# Designing a nanobody against Barstar

The target is bacterial Barstar: MTNGSVPFKQVAIDASEIRDWPSFHAVFAKAFGFPDFYGRNMDAWIDSMTDLDDPSAGMSKVHSPPDGIVLVKVLNAKAFSKRCPEQYRALNDCSAFVNWRRLEQGSAPVLALSYHE

The starting nanobody, numbered sequentially along its chain: QVQLVESGGGLVQAGGSLRLSCTASGRTSDTVIVAWFRQAPGKERDRVSAITLSVGITWYHDSVKGRFTISRDNAKNTVYLQMNSLKPEDTAVYYCAAYVYSPRYGGLLTPYWGQGTQVTVSS

Predicted structure:
């Protein structure tokens, strides 16, 4: 048994509230506290998530703890994947891309997804 | 298992163009990112470009921005690297890498690699 898990901050996303791209961005913007200038596209989503470990960036009100990650709990995920396959795949792809870009620049991953249901 | 085959490499004069292809086969449905890397003789393998397969968001190393364009054709399971304004320093073996994502295991997995394709840019 290891002496500990990576520290994390949980954010719950109720995916039953996601039906299309506008609702995807509205749900994430509310849950993470993205600023009013949030561009509501996946480029903006990636930028906001990339800075989850930097409170001074002003891109989110949710931040990872030191040496930790933000764990995104996606509730109602099975129905979400069937109803919104485009948004579901984009969530997977862009979450991976946030961490990929950070790792290639020598930074630690910042984000993980946990699908429920 | 994902298998990747690169093609389109060759010899080209400086200022010329080539288009590389990376075609995936096998269990491709969970692939989320495809990236191009290159390795010149005696040097470390460097990142060149990457694309997210679902939304098409791209990344470019500064040394290739404005000259190289990554794109995908999901129907053919193929990612392309259009290389324009080629320079001798672009000479390298080019590899594609396919990253498989599994939310169950919390993220980015070790990529599958192609065999590489040689690009040689002469003066």
């Amino acid at each position: 048994m290891t002496n500990g898990s990576v520290p994390f901050k949980q954010v719950a996303i109720d995916a039953s509230e996601i039906r299309d791209w506008p609702s995807f961005h509205a749900v994430f913007a509310k849950a993470f506290g993205f600023p009013d200038f949030y561009g509501r596209n996946m480029d903006a989503w990636i930028d906001s998530m990339t800075d989850l470990d930097d409170p001074s960036a002003g891109m989110s009100k949710v931040h990872s703890p030191p040496d930790g990650i933000v764990l995104v709990k996606v509730l109602n995920a099975k129905a979400f994947s069937k109803r919104c396959p485009e948004q579901y795949r984009a969530l997977n792809d862009c979450s991976a891309f946030v961490n990929w870009r950070r790792l290639e620049q020598g930074s630690a991953p910042v984000l993980a997804l946990s699908y429920h249901e | 298992q994902v298998q990747l085959v690169e093609s389109g490499g060759g010899l080209v004069q400086a200022g010329g163009s080539l288009r590389l292809s990376c075609t995936a086969s096998g269990r491709t449905s969970d692939t989320v990112i495809v990236a191009w890397f290159r390795q010149a003789p005696g040097k470390e393998r460097d990142r060149v470009s990457a694309i997210t397969l679902s939304v098409g968001i791209t990344w470019y190393h500064d040394s290739v921005k404005g000259r190289f364009t990554i794109s995908r054709d999901n129907a053919k399971n193929t990612v392309y690297l259009q290389m324009n304004s080629l320079k001798p320093e672009d000479t390298a073996v080019y590899y594609c890498a396919a990253y498989v994502y599994s939310p169950r295991y919390g993220g980015l997995l070790t990529p599958y690699w192609g065999q590489g394709t040689q690009v040689t840019v002469s003066s």

All structures and effects on binding described here are computed predictions, not experimental measurements.

1. The first mutant, T52A, is predicted to weaken binding, so the starting nanobody remains the incumbent, the best design so far. Thr52 in the binder's CDR2 rests against target Phe97. Alanine still reaches that ring, and binder Thr31 gains a backbone hydrogen bond to target Arg89. The contacts don't explain the loss, though the smaller side chain may fill the space less well.

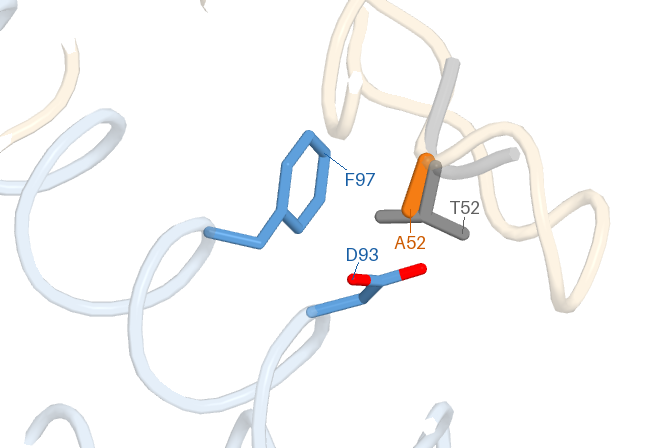
T52A beside target Asp93 and Phe97, with the old side chain in gray, the new one in orange and the target's residues in blue. Dashes in these pictures mark polar contacts in a single prediction; the discussion ignores those that don't recur across predictions.

2. With I33T, S54A and V55I together, the nanobody is far less likely to bind, by the model. In the incumbent, Ile33 of CDR1 lies against target Ala96, Phe97 and Trp100. In CDR2, Ser54 hydrogen-bonds to target Asp93 and Val55 touches target Ala90. The mutant has no reliable placement on Barstar, and the blame cannot be assigned to any one substitution.

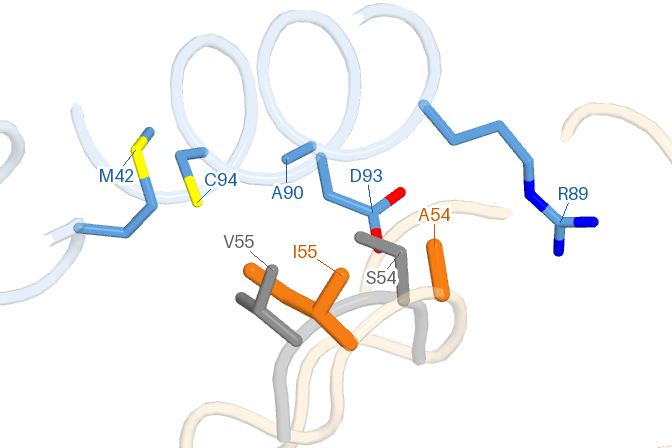
V55I and S54A, with target Arg89, Ala90 and Asp93 among the nearby residues.

3. W59T makes the modelled interaction much weaker. Trp59 in CDR2 spans target Phe97, Trp100 and Arg101, while threonine keeps the aromatic neighbours but loses the arginine. A short, polar side chain is probably a poor replacement for a broad ring on this surface, and a new backbone hydrogen bond from binder Thr31 to target Arg89 does not compensate.

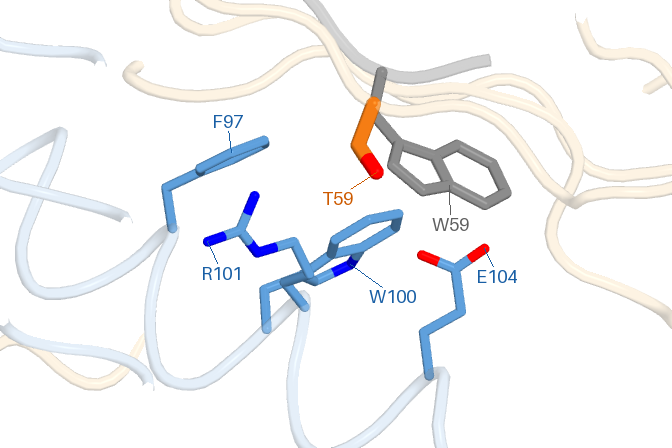
W59T with target Phe97, Trp100, Arg101 and Glu104.

4. The mutant combining I57V, Y101R and P103N is expected to be a stronger binder, and becomes the incumbent. The nanobody shifts on Barstar, with its residue 57 leaving target Met42, Asp43 and Ile46 for Phe97. In CDR3, the old Tyr101 meets target Asn92, Ala96 and Leu113, and Pro103 meets target Tyr115, but neither replacement finds a lasting partner. Among other changes, binder Thr52 gains a hydrogen bond to target Asp93, while binder Ser54 keeps only its backbone bond to it. The gain may come from this new seating, and no single substitution can claim it.

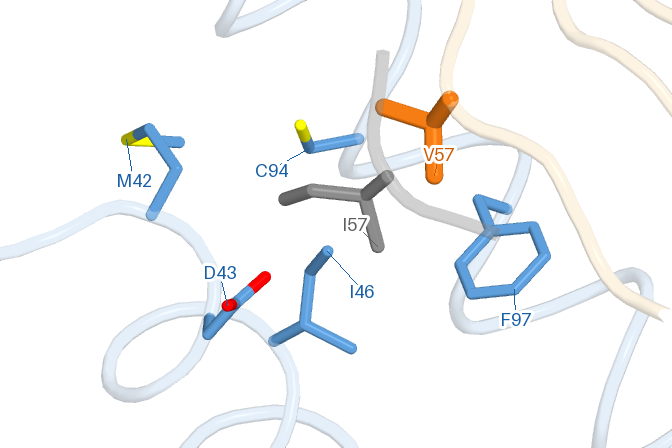
I57V with target Met42, Asp43, Ile46 and Phe97.

5. After G107R, the modelled interaction gets weaker. Gly107 in CDR3 makes a backbone hydrogen bond to target Asn99, whereas arginine only grazes that residue and others, including target Leu111 and Ala112. Binder Gly106 also loses its backbone pairing with target Leu113, and binder Tyr105 and Leu108 part from target Leu71 and Pro109, respectively. The long side chain seems to keep the loop from lying close.

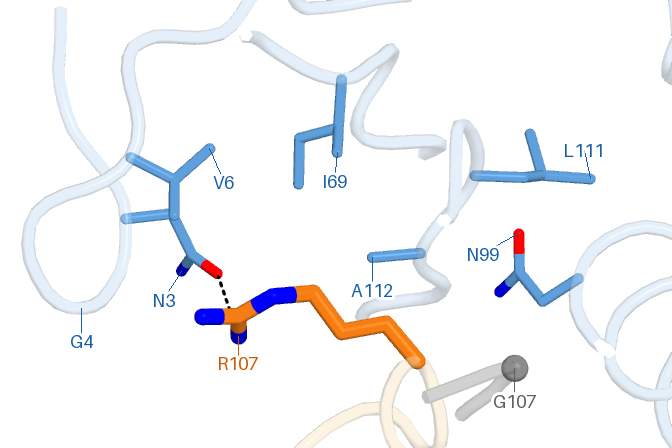
G107R among target residues including Ile69, Asn99, Leu111 and Ala112.

6. I33D is predicted to weaken binding sharply. Binder Ile33 occupies a hydrophobic patch formed by target Ala96, Phe97 and Trp100, and with aspartate there the model finds no convincing complex. A likely reason is the cost of taking a charged group out of water and setting it against nonpolar neighbours.

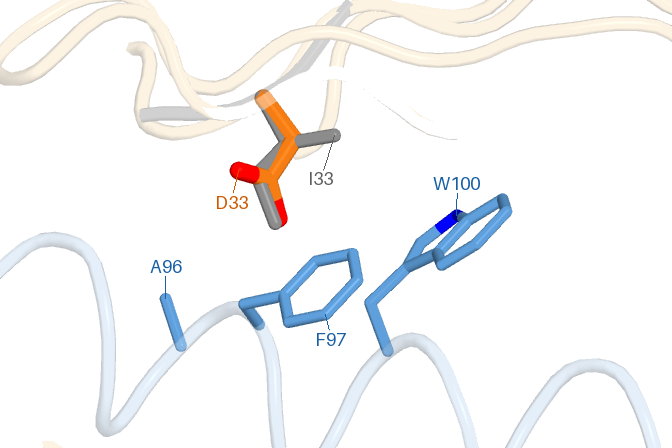
I33D laid onto the earlier design's pose, beside target Ala96, Phe97 and Trp100.

7. At the same position, I33Y gives what is expected to be a much weaker binder. Isoleucine's fit against target Ala96, Phe97 and Trp100 gives way to an uncertain docking. Tyrosine can pair well with aromatic residues, but its long, rigid side chain may need more room than this site offers.

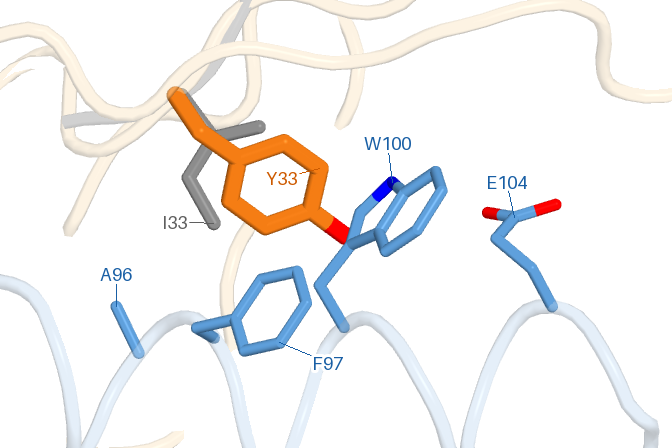
I33Y overlaid on the earlier design's pose, with target Ala96, Phe97, Trp100 and Glu104.

8. Combining L53K, G106R and L108Y leaves the modelled interaction far weaker. Binder residue 53 only brushes target Asp93, before and after. In CDR3, Arg106 loses glycine's backbone hydrogen bond with target Leu113, and Tyr108 skims target Pro109, where leucine sits against both Pro109 and Ala112. Binder Val32 and Ile33 also lose target Ala96, and binder Trp59 loses target Trp100. Added bulk in CDR3 may unsettle the wider interface, though the substitutions are not tested separately.

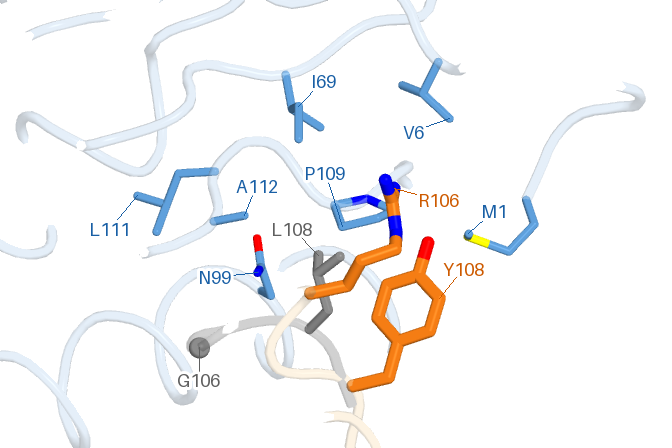
L108Y and G106R near target Asn99, Pro109, Leu111 and Ala112.

9. By the model, S54T makes the nanobody much less likely to bind. Like serine, threonine at this CDR2 position touches target Arg89 and makes a backbone hydrogen bond to target Asp93, so the contacts offer no explanation. One possibility is that branching at the beta carbon, right beside the backbone, strains the loop.

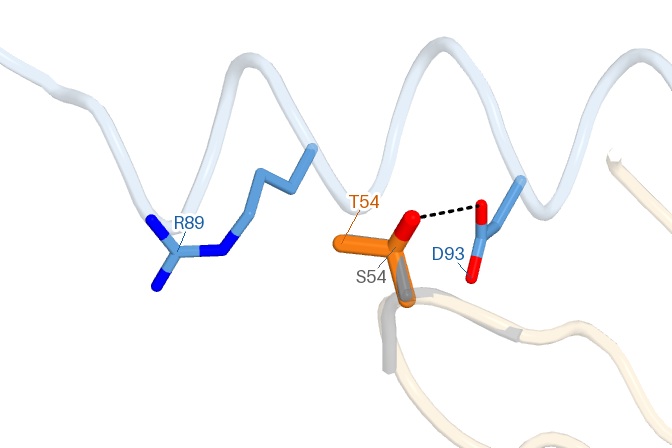
S54T beside target Arg89 and Asp93.

10. S54H, G106T and G107S together are predicted to weaken binding. Binder His54 stays against target Arg89 but lacks the backbone hydrogen bond to Asp93, and binder Thr52 loses its own bond to that aspartate. In CDR3, Thr106 and Ser107 give up the glycines' backbone bonds to target Leu113 and Asn99. New packing elsewhere, such as binder Val57 against target Ile46, apparently cannot replace this hydrogen bonding, though each substitution's share is unknown.

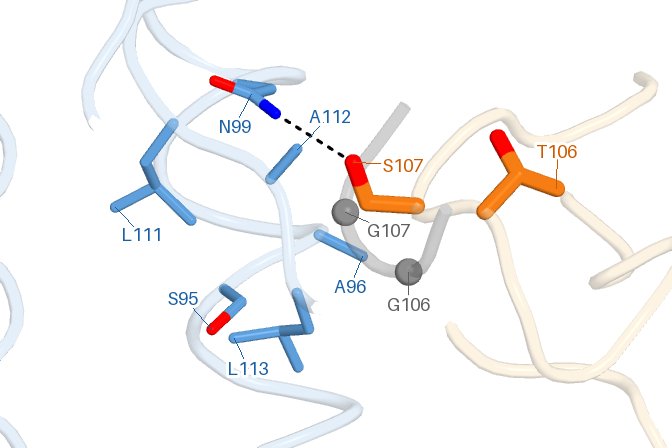
G107S and G106T with target Ala96, Asn99, Ala112 and Leu113.

11. The G107K mutant is expected to be a weaker binder. Lysine settles against target Ile69, Pro109 and Ala112, but glycine's backbone hydrogen bond to target Asn99 disappears, as does the bond between binder Gly106 and target Leu113. Arginine costs the same bonds, which suggests that a close backbone approach matters more here than added side-chain contact.

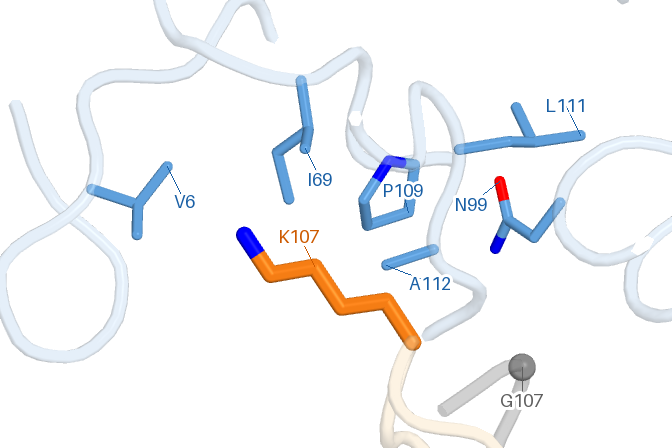
G107K near target Ile69, Asn99, Pro109 and Ala112, with the old binder laid onto the new pose.

12. With V57T, the modelled interaction gets much weaker. Val57 in CDR2 leans on target Phe97, while threonine loses the ring and makes only glancing contact with target Cys94. The two side chains have nearly the same shape, so the likely problem is a hydroxyl replacing a methyl group in a nonpolar spot.

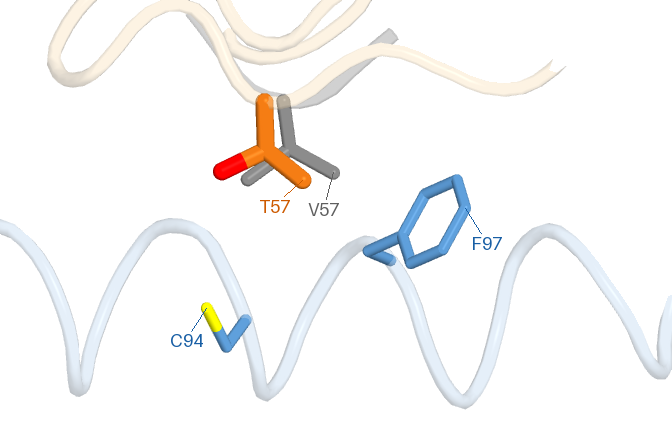
V57T beside target Cys94 and Phe97.

13. I33V is predicted to weaken binding greatly. Valine in CDR1 keeps target Trp100 but no longer reaches Ala96 or Phe97, and a new hydrogen bond from binder Arg47 to the backbone of target Glu104 does not make up for it. Valine is only one carbon smaller than isoleucine, so this site appears to demand the right size as well as hydrophobicity.

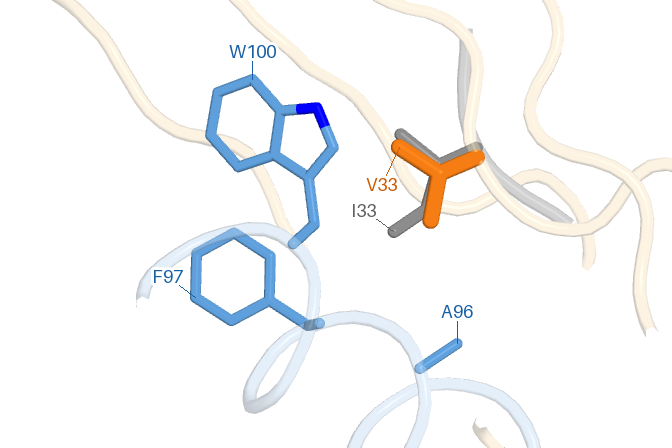
I33V with target Ala96, Phe97 and Trp100.

14. S54I leaves the nanobody far less likely to bind, according to the model. Isoleucine retains the contact with target Arg89 and the backbone hydrogen bond to Asp93, and adds packing against that aspartate, while binder Val55 loses target Arg89. These modest changes hardly account for the drop. Isoleucine is beta-branched like threonine, which supports the idea that this part of CDR2 tolerates such branching poorly.

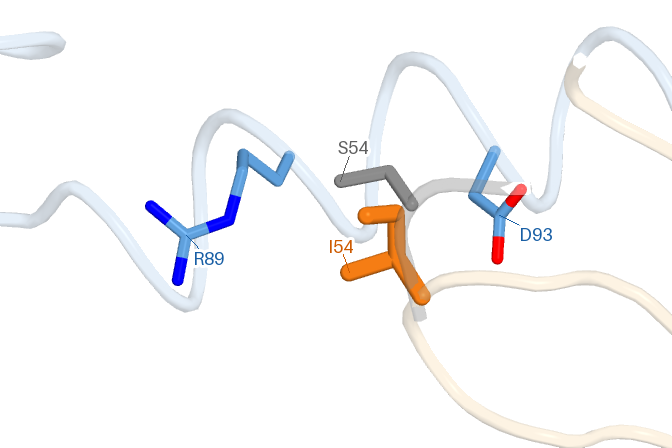
S54I next to target Arg89 and Asp93.

15. V57I is predicted to strengthen binding, and this mutant becomes the incumbent. It restores the starting residue while keeping binder Arg101 and Asn103. Valine and isoleucine both rest on target Phe97, but the extra carbon may cover the ring better. The result also suggests that the fourth mutant owes its gain to the CDR3 pair rather than to I57V.

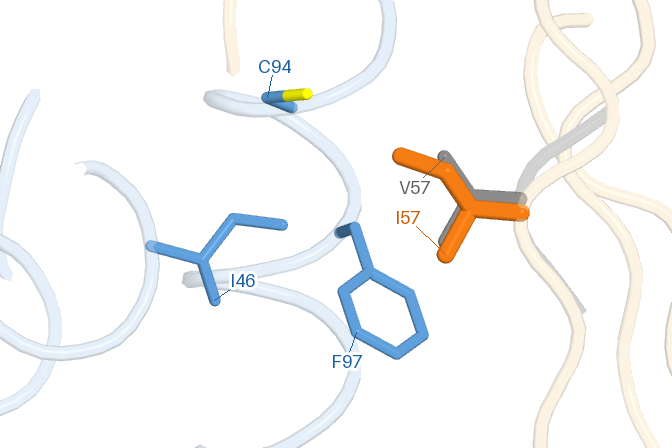
V57I with target Ile46, Cys94 and Phe97.

16. S54N leaves the modelled interaction essentially unchanged, so the incumbent keeps serine. Asparagine preserves the contact with target Arg89 and the backbone hydrogen bond to Asp93, and adds packing and a further hydrogen bond to that aspartate, with no evident benefit. Being polar and unbranched at the beta carbon may be why it is tolerated where threonine and isoleucine are not.

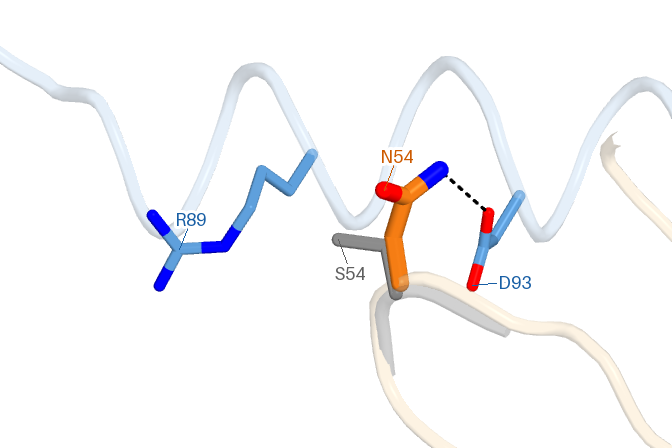
S54N alongside target Arg89 and Asp93.

17. With W59I, the nanobody is expected to be a weaker binder. Isoleucine keeps tryptophan's contacts with target Phe97 and Trp100 and also reaches Arg101. However, binder Val55 loses target Arg89, and binder Tyr99 loses a hydrogen bond to target Glu104. Taken with W59T, this suggests that a smaller side chain can touch the same residues without matching the support of the large ring.

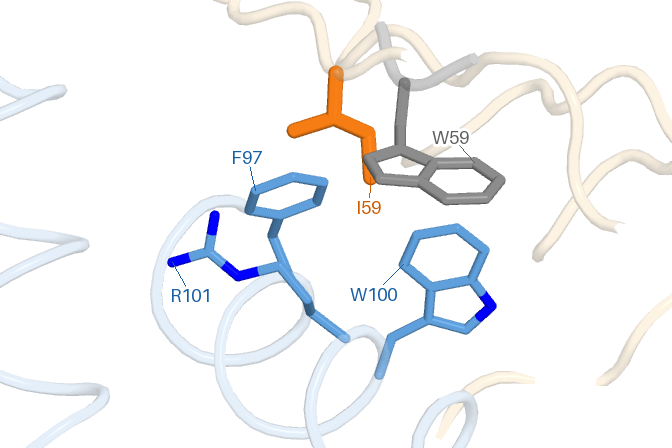
W59I with target Phe97, Trp100 and Arg101.

18. R101T makes the modelled interaction stronger, and the substitution is kept. Neither arginine nor threonine at this CDR3 position holds a steady contact with Barstar, so the contacts don't explain the gain. A shorter, uncharged residue may help indirectly, through the loop's shape or charge.

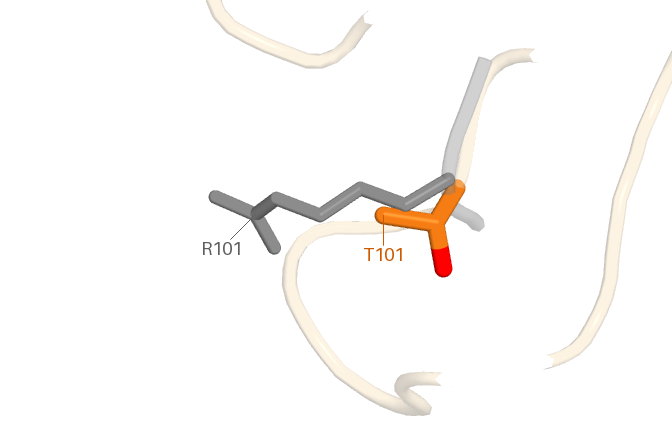
R101T, with no target residue close enough to be drawn.

The R101T mutant is the best design overall, and it is predicted to bind far more strongly than the starting nanobody. Because position 57 returns to isoleucine, it differs from the start only by Y101T and P103N.

Its sequence is: QVQLVESGGGLVQAGGSLRLSCTASGRTSDTVIVAWFRQAPGKERDRVSAITLSVGITWYHDSVKGRFTISRDNAKNTVYLQMNSLKPEDTAVYYCAAYVTSNRYGGLLTPYWGQGTQVTVSS

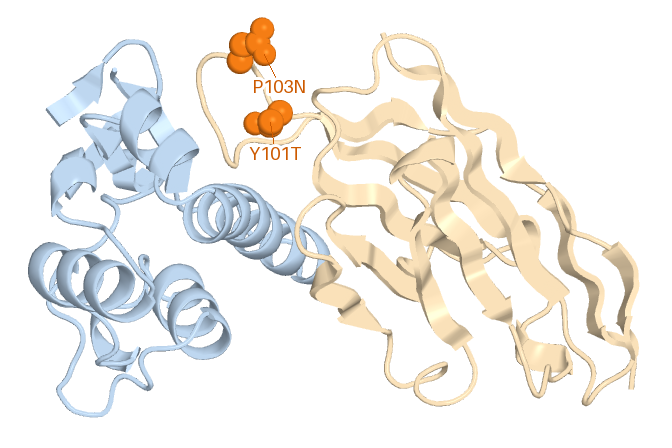
The whole final complex, with Barstar in pale blue, the nanobody in pale orange and the side chains changed by Y101T and P103N as orange spheres.

Against Barstar, the predictions favor a binder that covers the target's helical patch of Ala96, Phe97 and Trp100 with well-fitted hydrophobic side chains. That means isoleucine at binder position 33, where smaller, charged and aromatic replacements all fare badly, along with isoleucine at 57 and tryptophan at 59. Binder Arg47, Tyr99 and Leu109 also surround target Trp100, though no substitution tests them.

Near target Arg89 and Asp93, the predictions favor threonine at binder position 52, which hydrogen-bonds to the aspartate in the final complex, and serine or asparagine at 54. In CDR3 they favor glycines at 106 and 107, whose backbones bond to target Leu113 and Asn99, although 106 is only ever changed alongside other positions. Binder Thr101 and Asn103 are the preferred pair among those tried, despite having no steady target partner.

The changes to avoid, by the model, are shrinking or adding polarity to binder positions 33, 57 and 59, beta-branching at 54, and long side chains in the glycine pair, where extra contact comes at the expense of backbone hydrogen bonds.